The target is a PASTA domain-containing protein from Actinoplanes, possibly a single domain of it.

Target sequence: MEVADAAGQQAGTVTAVQMPGTQVRPDVAAGIAEELMATGYVRIDGTGWLSNDTYAGGDQIDEVTEGEPGSVALRVTRDELFRSAS

Starting minibinder sequence: SGEEERERRERRRRLLEIIKRAVEFARAKGLSAADEVRRRLLEALRSGIDDIDYIQALALRIVRDEYGEDSPEYKTFEKFILRLLAEELARENQ

Folding the sequences together gives this model.
Amino acid sequence: MEVADAAGQQAGTVTAVQMPGTQVRPDVAAGIAEELMATGYVRIDGTGWLSNDTYAGGDQIDEVTEGEPGSVALRVTRDELFRSAS
Amino acid sequence: SGEEERERRERRRRLLEIIKRAVEFARAKGLSAADEVRRRLLEALRSGIDDIDYIQALALRIVRDEYGEDSPEYKTFEKFILRLLAEELARENQ
């Protein structure tokens, strides 16, 4: 499932989804991790534009398009996503 | 409290809808594991599980155990499950 940012740029593909209130901790800085766990998040594997995984909070998602495959549209640009710490 | 019970009941209804969509997709793709997915996910819901993360993980594990993680069947099912979860996440933030 492909992810497009607010400017129409590709951000990568979704590799995980967690709902608001999740206990599954994303691999980001602690303050950011707690915010993402509260809003829910998607983990995004970048296809060549960034070596690290990135995370979008549930509040950063604009729309999910149905289909096979579906797609995710973000409210923010891809450089505003939270980068994995590892 | 009655508010907490209403919220739990609504969460169970949403989970049931997600389970039905996952089973329908598995059946439409001809996955032999579809009946086991239905049986085990419904059993989990009846036992009191209301955690969508647990439900989706169980669904994925059943299909992975049958077909293997590298199989096109598992990868197709995984993509659908991720789409269902992303749709639910978007709904919860609107």
């Amino acid at each position: 499932m492909e992810v497009a940012d607010a400017a129409g740029q590709q951000a990568g593909t979704v590799t995980a989804v967690q709902m608001p209130g999740t206990q599954v901790r994303p691999d980001v800085a602690a303050g950011i991790a707690e915010e993402l766990m509260a809003t829910g998040y998607v983990r995004i594997d970048g296809t060549g534009w960034l070596s690290n995984d990135t995370y979008a909070g549930g509040d950063q998602i604009d729309e999910v398009t149905e289909g096979e495959p579906g797609s995710v549209a973000l409210r923010v640009t891809r450089d505003e996503l939270f980068r994995s710490a590892s | 409290s009655g508010e907490e019970e209403r919220e739990r009941r609504e969460r169970r209804r949403r989970l049931l809808e997600i389970i039905k969509r996952a089973v329908e997709f598995a059946r439409a793709k001809g996955l032999s594991a579809a009946d086991e997915v239905r049986r085990r996910l419904l059993e989990a819901l009846r036992s009191g599980i209301d955690d969508i993360d647990y439900i989706q993980a169980l669904a994925l594990r059943i299909v992975r155990d049958e077909y293997g993680e590298d199989s096109p069947e598992y990868k197709t099912f995984e993509k659908f499950i991720l789409r269902l979860l992303a749709e639910e996440l978007a709904r919860e933030n609107q």

All structures and effects on binding are computed, and none has been measured.

Candidate 1 carries two binder mutations, D to N at position 53 and L to I at position 89. D53 hydrogen-bonds to target T22, while L89, on helix 4, nestles among target V17, M19, P20, G40, Y41, G58 and I61. The expectation is that the pair greatly weakens binding. N53 trades the hydrogen bond for contact with target M19, and I89 reaches only V17, M19 and G58. Isoleucine, which branches near the backbone, probably fills this pocket poorly.

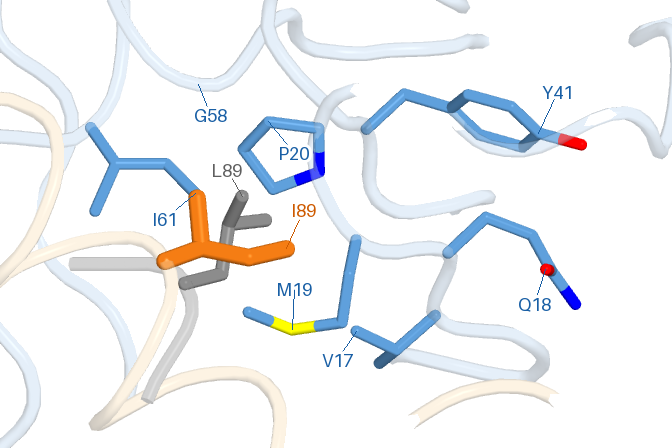
L to I at position 89 (old side chain gray, new orange), with target residues including V17, M19 and G58 in blue. Dashes in these pictures mark polar contacts in a single prediction; the text goes by what most predictions agree on, which may be fewer bonds.

Candidate 2 changes L to Y at position 89 alone, replacing the same pocket-filling leucine. The predicted result is sharply reduced binding, and the starting design remains the current lead. The variant cannot be placed reliably on the target, perhaps because the pocket cannot accommodate a ring tipped with a hydroxyl.

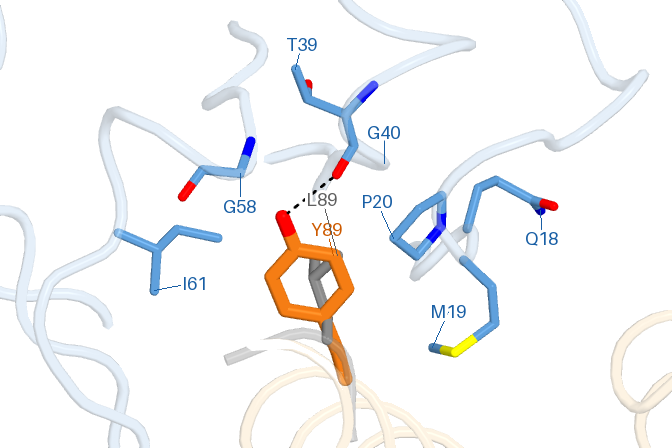
L to Y at position 89, with target M19, P20, G40, G58 and I61.

Candidate 3 combines I to F at position 52 with R to S at position 83. I52 rests on target M19; R83 touches target M1 and hydrogen-bonds to the G67 backbone. The modelled effect is to strengthen binding, and both mutations are carried forward. F52 and S83 keep the M19 and M1 contacts, though the hydrogen bond goes. Elsewhere, binder R21 gains a salt bridge to target E66, binder F25 meets target E68, and binder Q56 bonds to the target V17 backbone. The helices may seat better, but neither mutation can be credited alone.

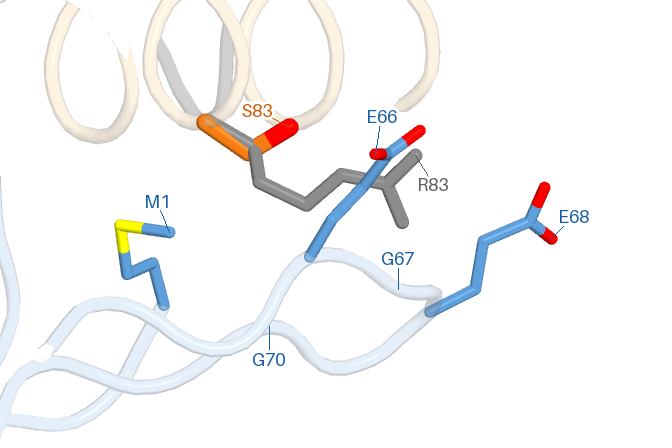
R to S at position 83, with target M1, E66, G67 and E68.

Candidate 4 introduces K to V at position 29 and F to L at position 80. K29 forms a salt bridge with target E68, whereas F80 only grazes target E66. In this binder, the pair is predicted to reduce binding. Neither new residue holds a stable contact, and binder F25 leaves E68. Losing the charge pair plausibly loosens the hold on this acidic target loop.

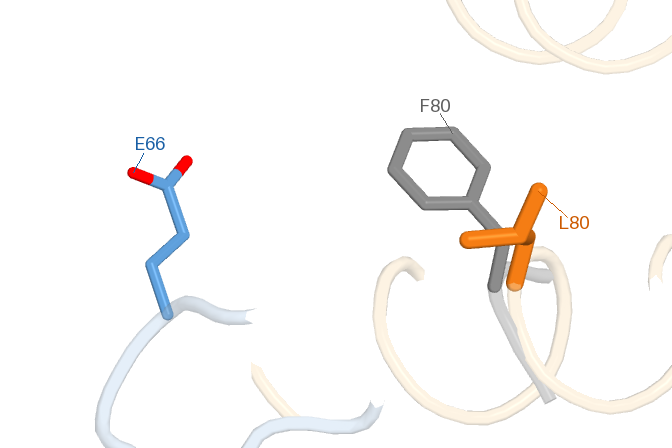
F to L at position 80, with target E66.

Candidate 5 has A to D at position 86 and L to Y at position 89. A86 lies against target M1 and V64, and L89 occupies its pocket. Should both mutations be made, recognition of the target is expected to deteriorate severely. No dependable bound arrangement emerges. The tyrosine had this effect alone, so any added cost of placing aspartate against a nonpolar surface is unresolved.

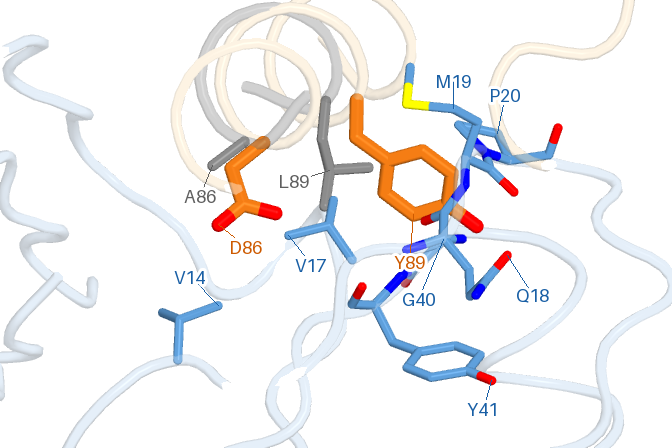
L to Y at position 89 and A to D at position 86, overlaid on the earlier design's pose, with target V14, V17, M19 and Y41.

Candidate 6 pairs K to M at position 29 with Q to R at position 56. K29 bridges to target E68, and Q56 bonds to the target V17 backbone. The prediction is that binding weakens. R56 preserves the backbone bond, but M29 finds no lasting partner and binder S83 leaves target M1. As in candidate 4, the missing salt bridge is a likely contributor.

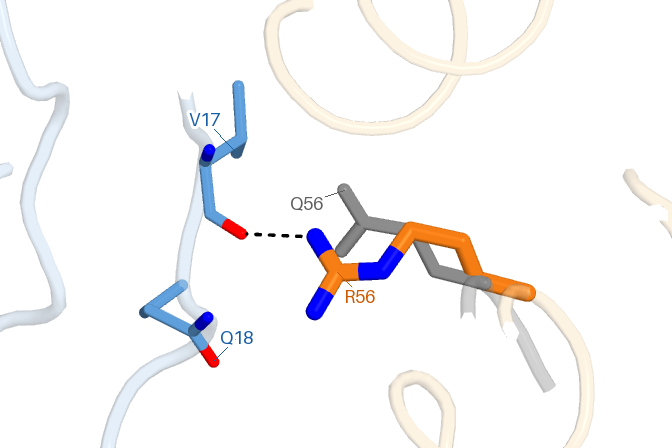
Q to R at position 56, with target V17 and Q18.

Candidate 7 changes E to Q at position 92, where the glutamate lies against target M19 and P20. The computed result is enhanced binding, and this becomes the current lead. Q92 keeps only P20, while binder K79 gains target P69, binder F80 meets target G67, and binder S83 bonds to the G67 backbone. A neutral amide may be easier than a charge to hold beside nonpolar residues.

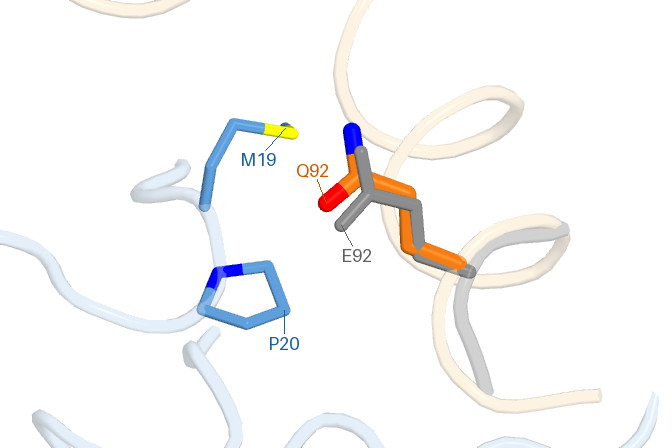
E to Q at position 92, with target M19 and P20.

Candidate 8 carries Q to I at position 56 and L to I at position 82. Q56 bonds to the target V17 backbone, and L82 lies along the target strand from V14 to V17. The modelled effect is to weaken binding greatly. I56 cannot make the side-chain hydrogen bond, I82 reaches only V14 and T15, and the loop contacts gained in candidate 7 disappear. Both mutations may loosen the grip on the strand.

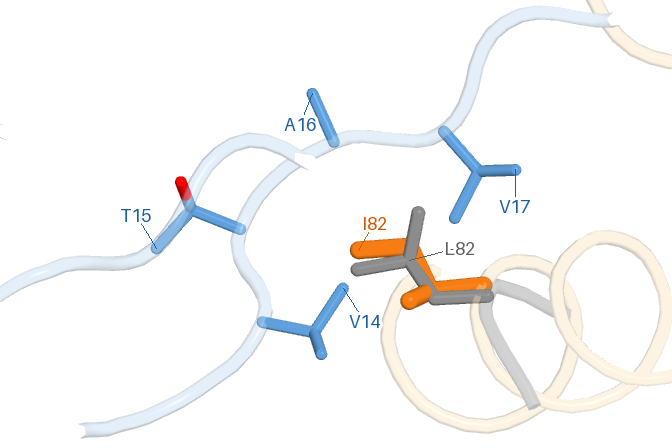
L to I at position 82, with target V14, T15, A16 and V17.

Candidate 9 changes E to K at position 88, which leans on target M19. In this binder, the charge reversal sharply reduces predicted binding. K88 still touches M19, but binder D53 loses its contacts with target Q18 and M19, including a backbone hydrogen bond. The cost therefore seems indirect, arising through a disturbance of helix 3, which carries D53.

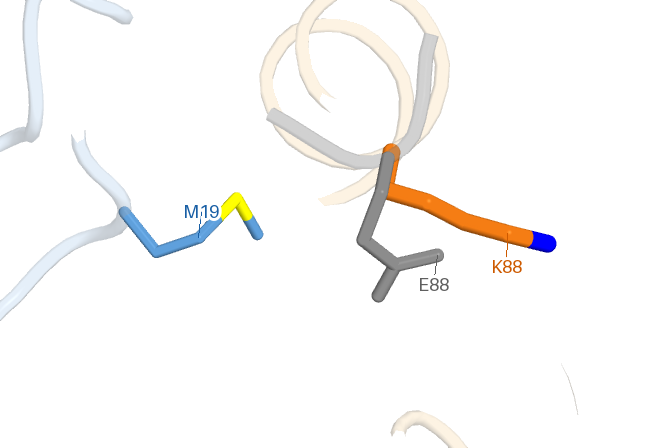
E to K at position 88, with target M19.

Candidate 10 combines L to I at position 82 with L to F at position 84. L82 covers target V14 to V17, while L84 merely brushes target E66. With these mutations, recognition is expected to deteriorate greatly. I82 again keeps only V14 and T15, F84 has no stable partner, and binder R21, F25 and K29 release target E66 and E68. The repeated retreat along the strand suggests that leucine's shape matters, although that mutation is not isolated.

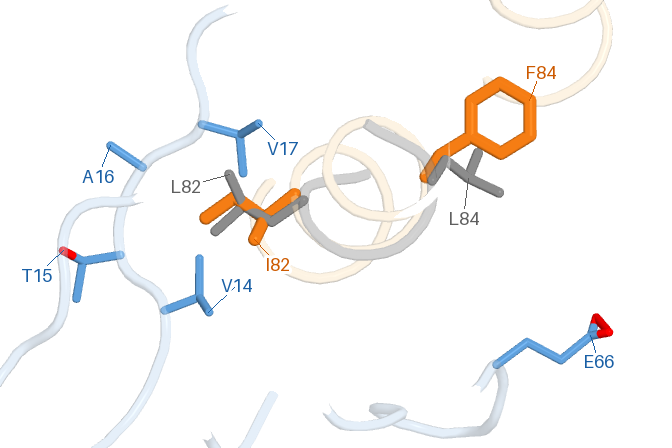
L to I at position 82 and L to F at position 84, with target V14 to V17 and E66.

Candidate 11 introduces A to I at position 86 and E to Y at position 88. A86 touches target M1 and V64, and E88 touches target M19. The expectation is that binding becomes much weaker. I86 additionally reaches target V14, V17, V42 and V72, and Y88 keeps M19, yet binder R21 loses its salt bridge and binder D53 its backbone bond. Extra bulk may wedge the partners apart even as it adds local contacts.

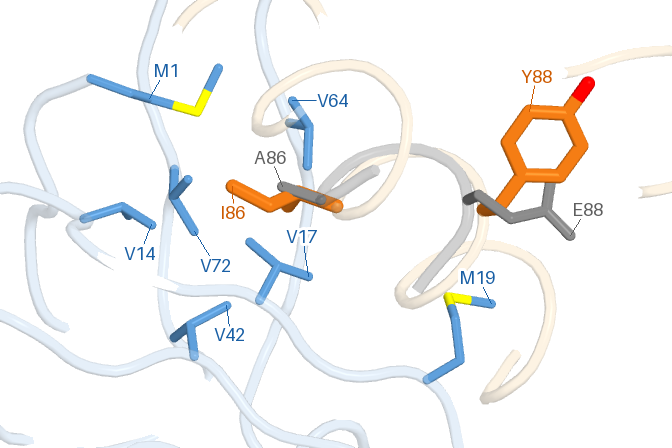
A to I at position 86 and E to Y at position 88, with target M1, V17, M19, V42 and V64.

Candidate 12 changes E to A at position 87, where the glutamate sits against the like-charged target E66. Predicted binding is about the same, and the mutation is not kept. A87 touches target V64 and E66, while binder L84 and N93 add packing against target E66 and D59, respectively. Relieving the apparent repulsion seems to bring little by itself.

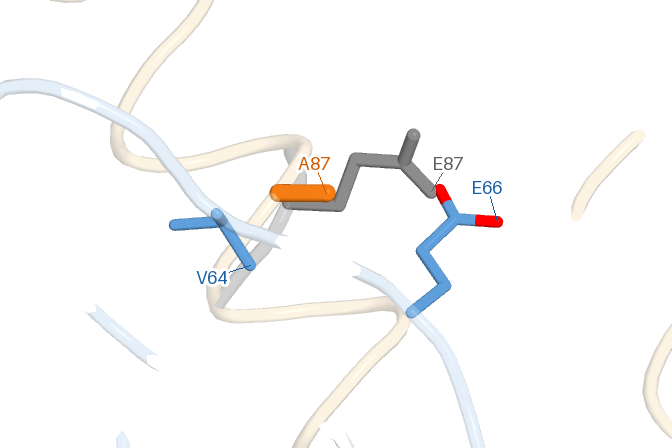
E to A at position 87, with target V64 and E66.

Candidate 13 has D to L at position 53 and S to H at position 83. D53 contacts target Q18 and bonds to the M19 backbone; S83 contacts target M1 and E66 and bonds to the G67 backbone. The computed effect is to weaken binding severely. L53 only skims target Q18 and V24, H83 keeps its packing without the hydrogen bond, and binder Q56 also loses its bond. These forfeited links to the target backbone probably explain the decline.

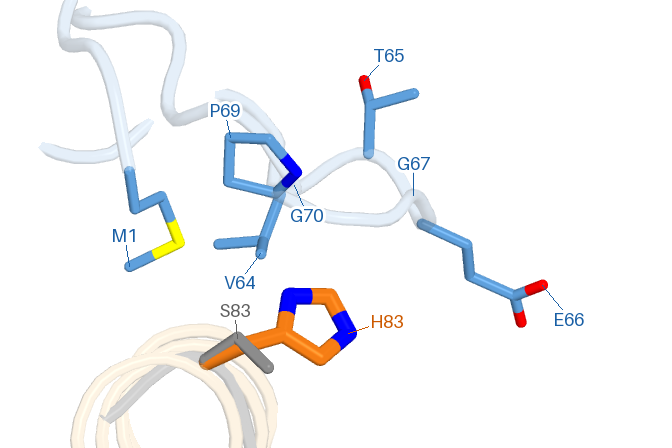
S to H at position 83, with target M1, E66 and G67.

Candidate 14 pairs L to F at position 89 with N to I at position 93. L89 fills its pocket, and N93 touches target G58 and bonds to the T39 and D59 backbones. In this binder, the pair reduces modelled binding. F89 stays in the pocket, exchanging target P20 for V42, while I93 touches target P20 and I61 without hydrogen bonds. Binder helix 1 loses its contacts with the acidic loop. Either the larger ring or the missing bonds could be responsible.

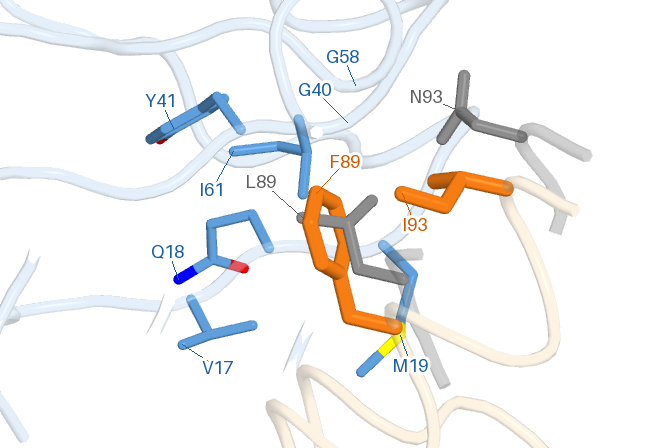
L to F at position 89 and N to I at position 93, with target V17, M19, Y41, G58 and I61.

Candidate 15 carries F to Y at position 25 and F to P at position 80. These phenylalanines rest on target E68 and G67, respectively. Should both be replaced, recognition is predicted to deteriorate sharply. Neither new residue maintains contact, and the hydrogen bond from binder S83 shifts from target G67 to P69. Proline, lacking a backbone amide hydrogen, may distort helix 4, though the tyrosine could also contribute.

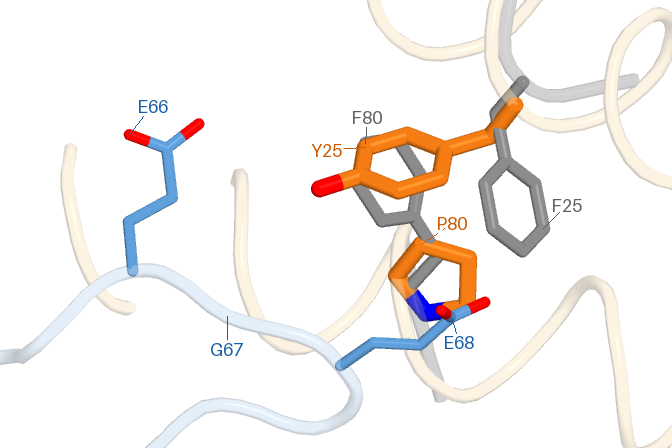
F to Y at position 25 and F to P at position 80, with target E66, G67 and E68.

Candidate 16 combines L to E at position 82 with E to D at position 88. L82 spans target V14 to V17, and E88 touches target M19. The prediction is that binding weakens. E82 contacts only target M1 and V14. D88 keeps M19, but binder D53 loses the same contacts as in candidate 9. A charge probably suits the strand surface poorly, and side-chain length may matter at position 88.

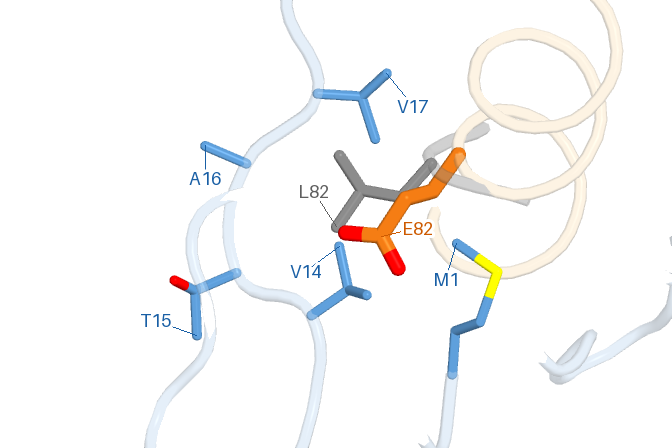
L to E at position 82, with target M1 and V14 to V17.

Candidate 17 introduces L to F at position 85 and E to F at position 87. L85 lies on target V17 and M19, and E87 adjoins target E66. The computed result is enhanced binding, making this the current lead. F85 retains both partners, F87 covers target V64 and E66, and binder L84 and N93 gain the packing seen in candidate 12. Since charge removal alone did little there, added aromatic surface at one or both positions is the likelier cause.

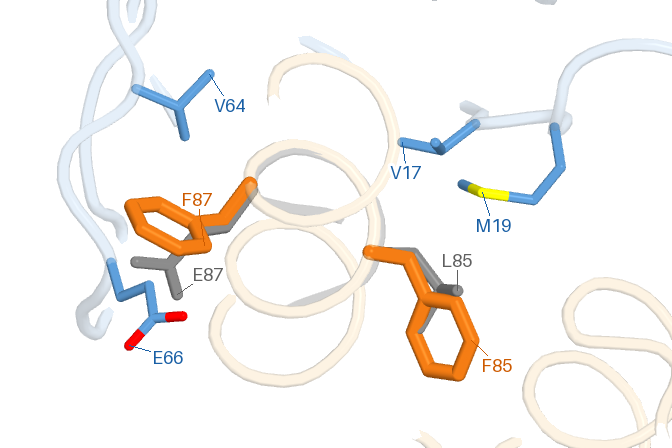
E to F at position 87 and L to F at position 85, with target V17, M19, V64 and E66.

Candidate 18 changes D to N at position 53 alone. D53 contacts target Q18 and M19 and hydrogen-bonds to T22 and the M19 backbone. The modelled effect is to leave binding essentially as it is, and the current lead stands. N53 loses only the T22 bond, which thus appears dispensable. This points to the isoleucine at position 89 as the main liability in candidate 1, although the surrounding sequence differs.

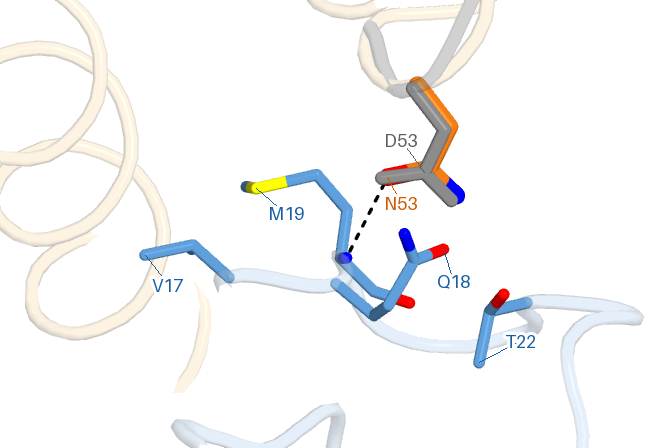
D to N at position 53, with target V17, Q18, M19 and T22.

The best design overall is candidate 17, with a confidently modelled interface and predicted binding far better than that of the start. It carries I to F at position 52, R to S at position 83, L to F at position 85, E to F at position 87 and E to Q at position 92.

Final sequence: SGEEERERRERRRRLLEIIKRAVEFARAKGLSAADEVRRRLLEALRSGIDDFDYIQALALRIVRDEYGEDSPEYKTFEKFILSLFAFELARQNQ

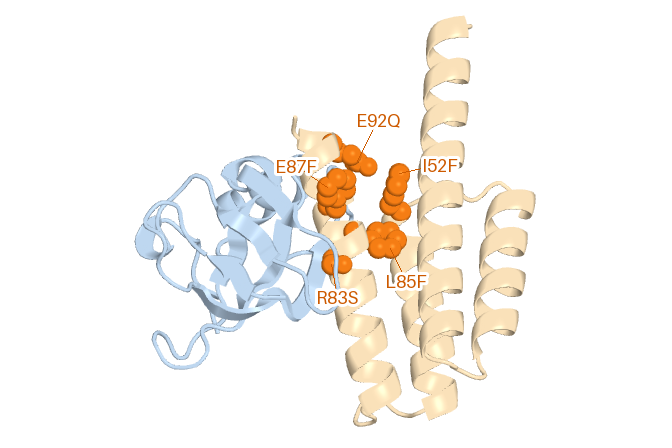
The final complex, with the target pale blue, the binder pale orange and side chains that differ from the start as orange spheres.

The predictions favor a binder whose helix 4 lays closely fitted nonpolar side chains on the target: leucine at 89 in the pocket around target V17, M19 and I61, leucine at 82 along the V14 to V17 strand, and a small alanine at 86. Phenylalanines at binder positions 52, 85 and 87 suit the surrounding surface, though each is assessed only alongside another mutation. Glutamine is preferred to glutamate at 92, while glutamate is best retained at 88.

Around this core, they favor polar side chains at binder positions 53, 56, 83 and 93 that hydrogen-bond to the target backbone, with binder R21, F25 and K29 holding target E66 and E68. They disfavor tyrosine at 89 and lysine at 88 most directly. Paired mutations also argue against isoleucine at 82 or 89, bulk at 86, proline within helix 4, and nonpolar replacements for the hydrogen-bonding residues or K29.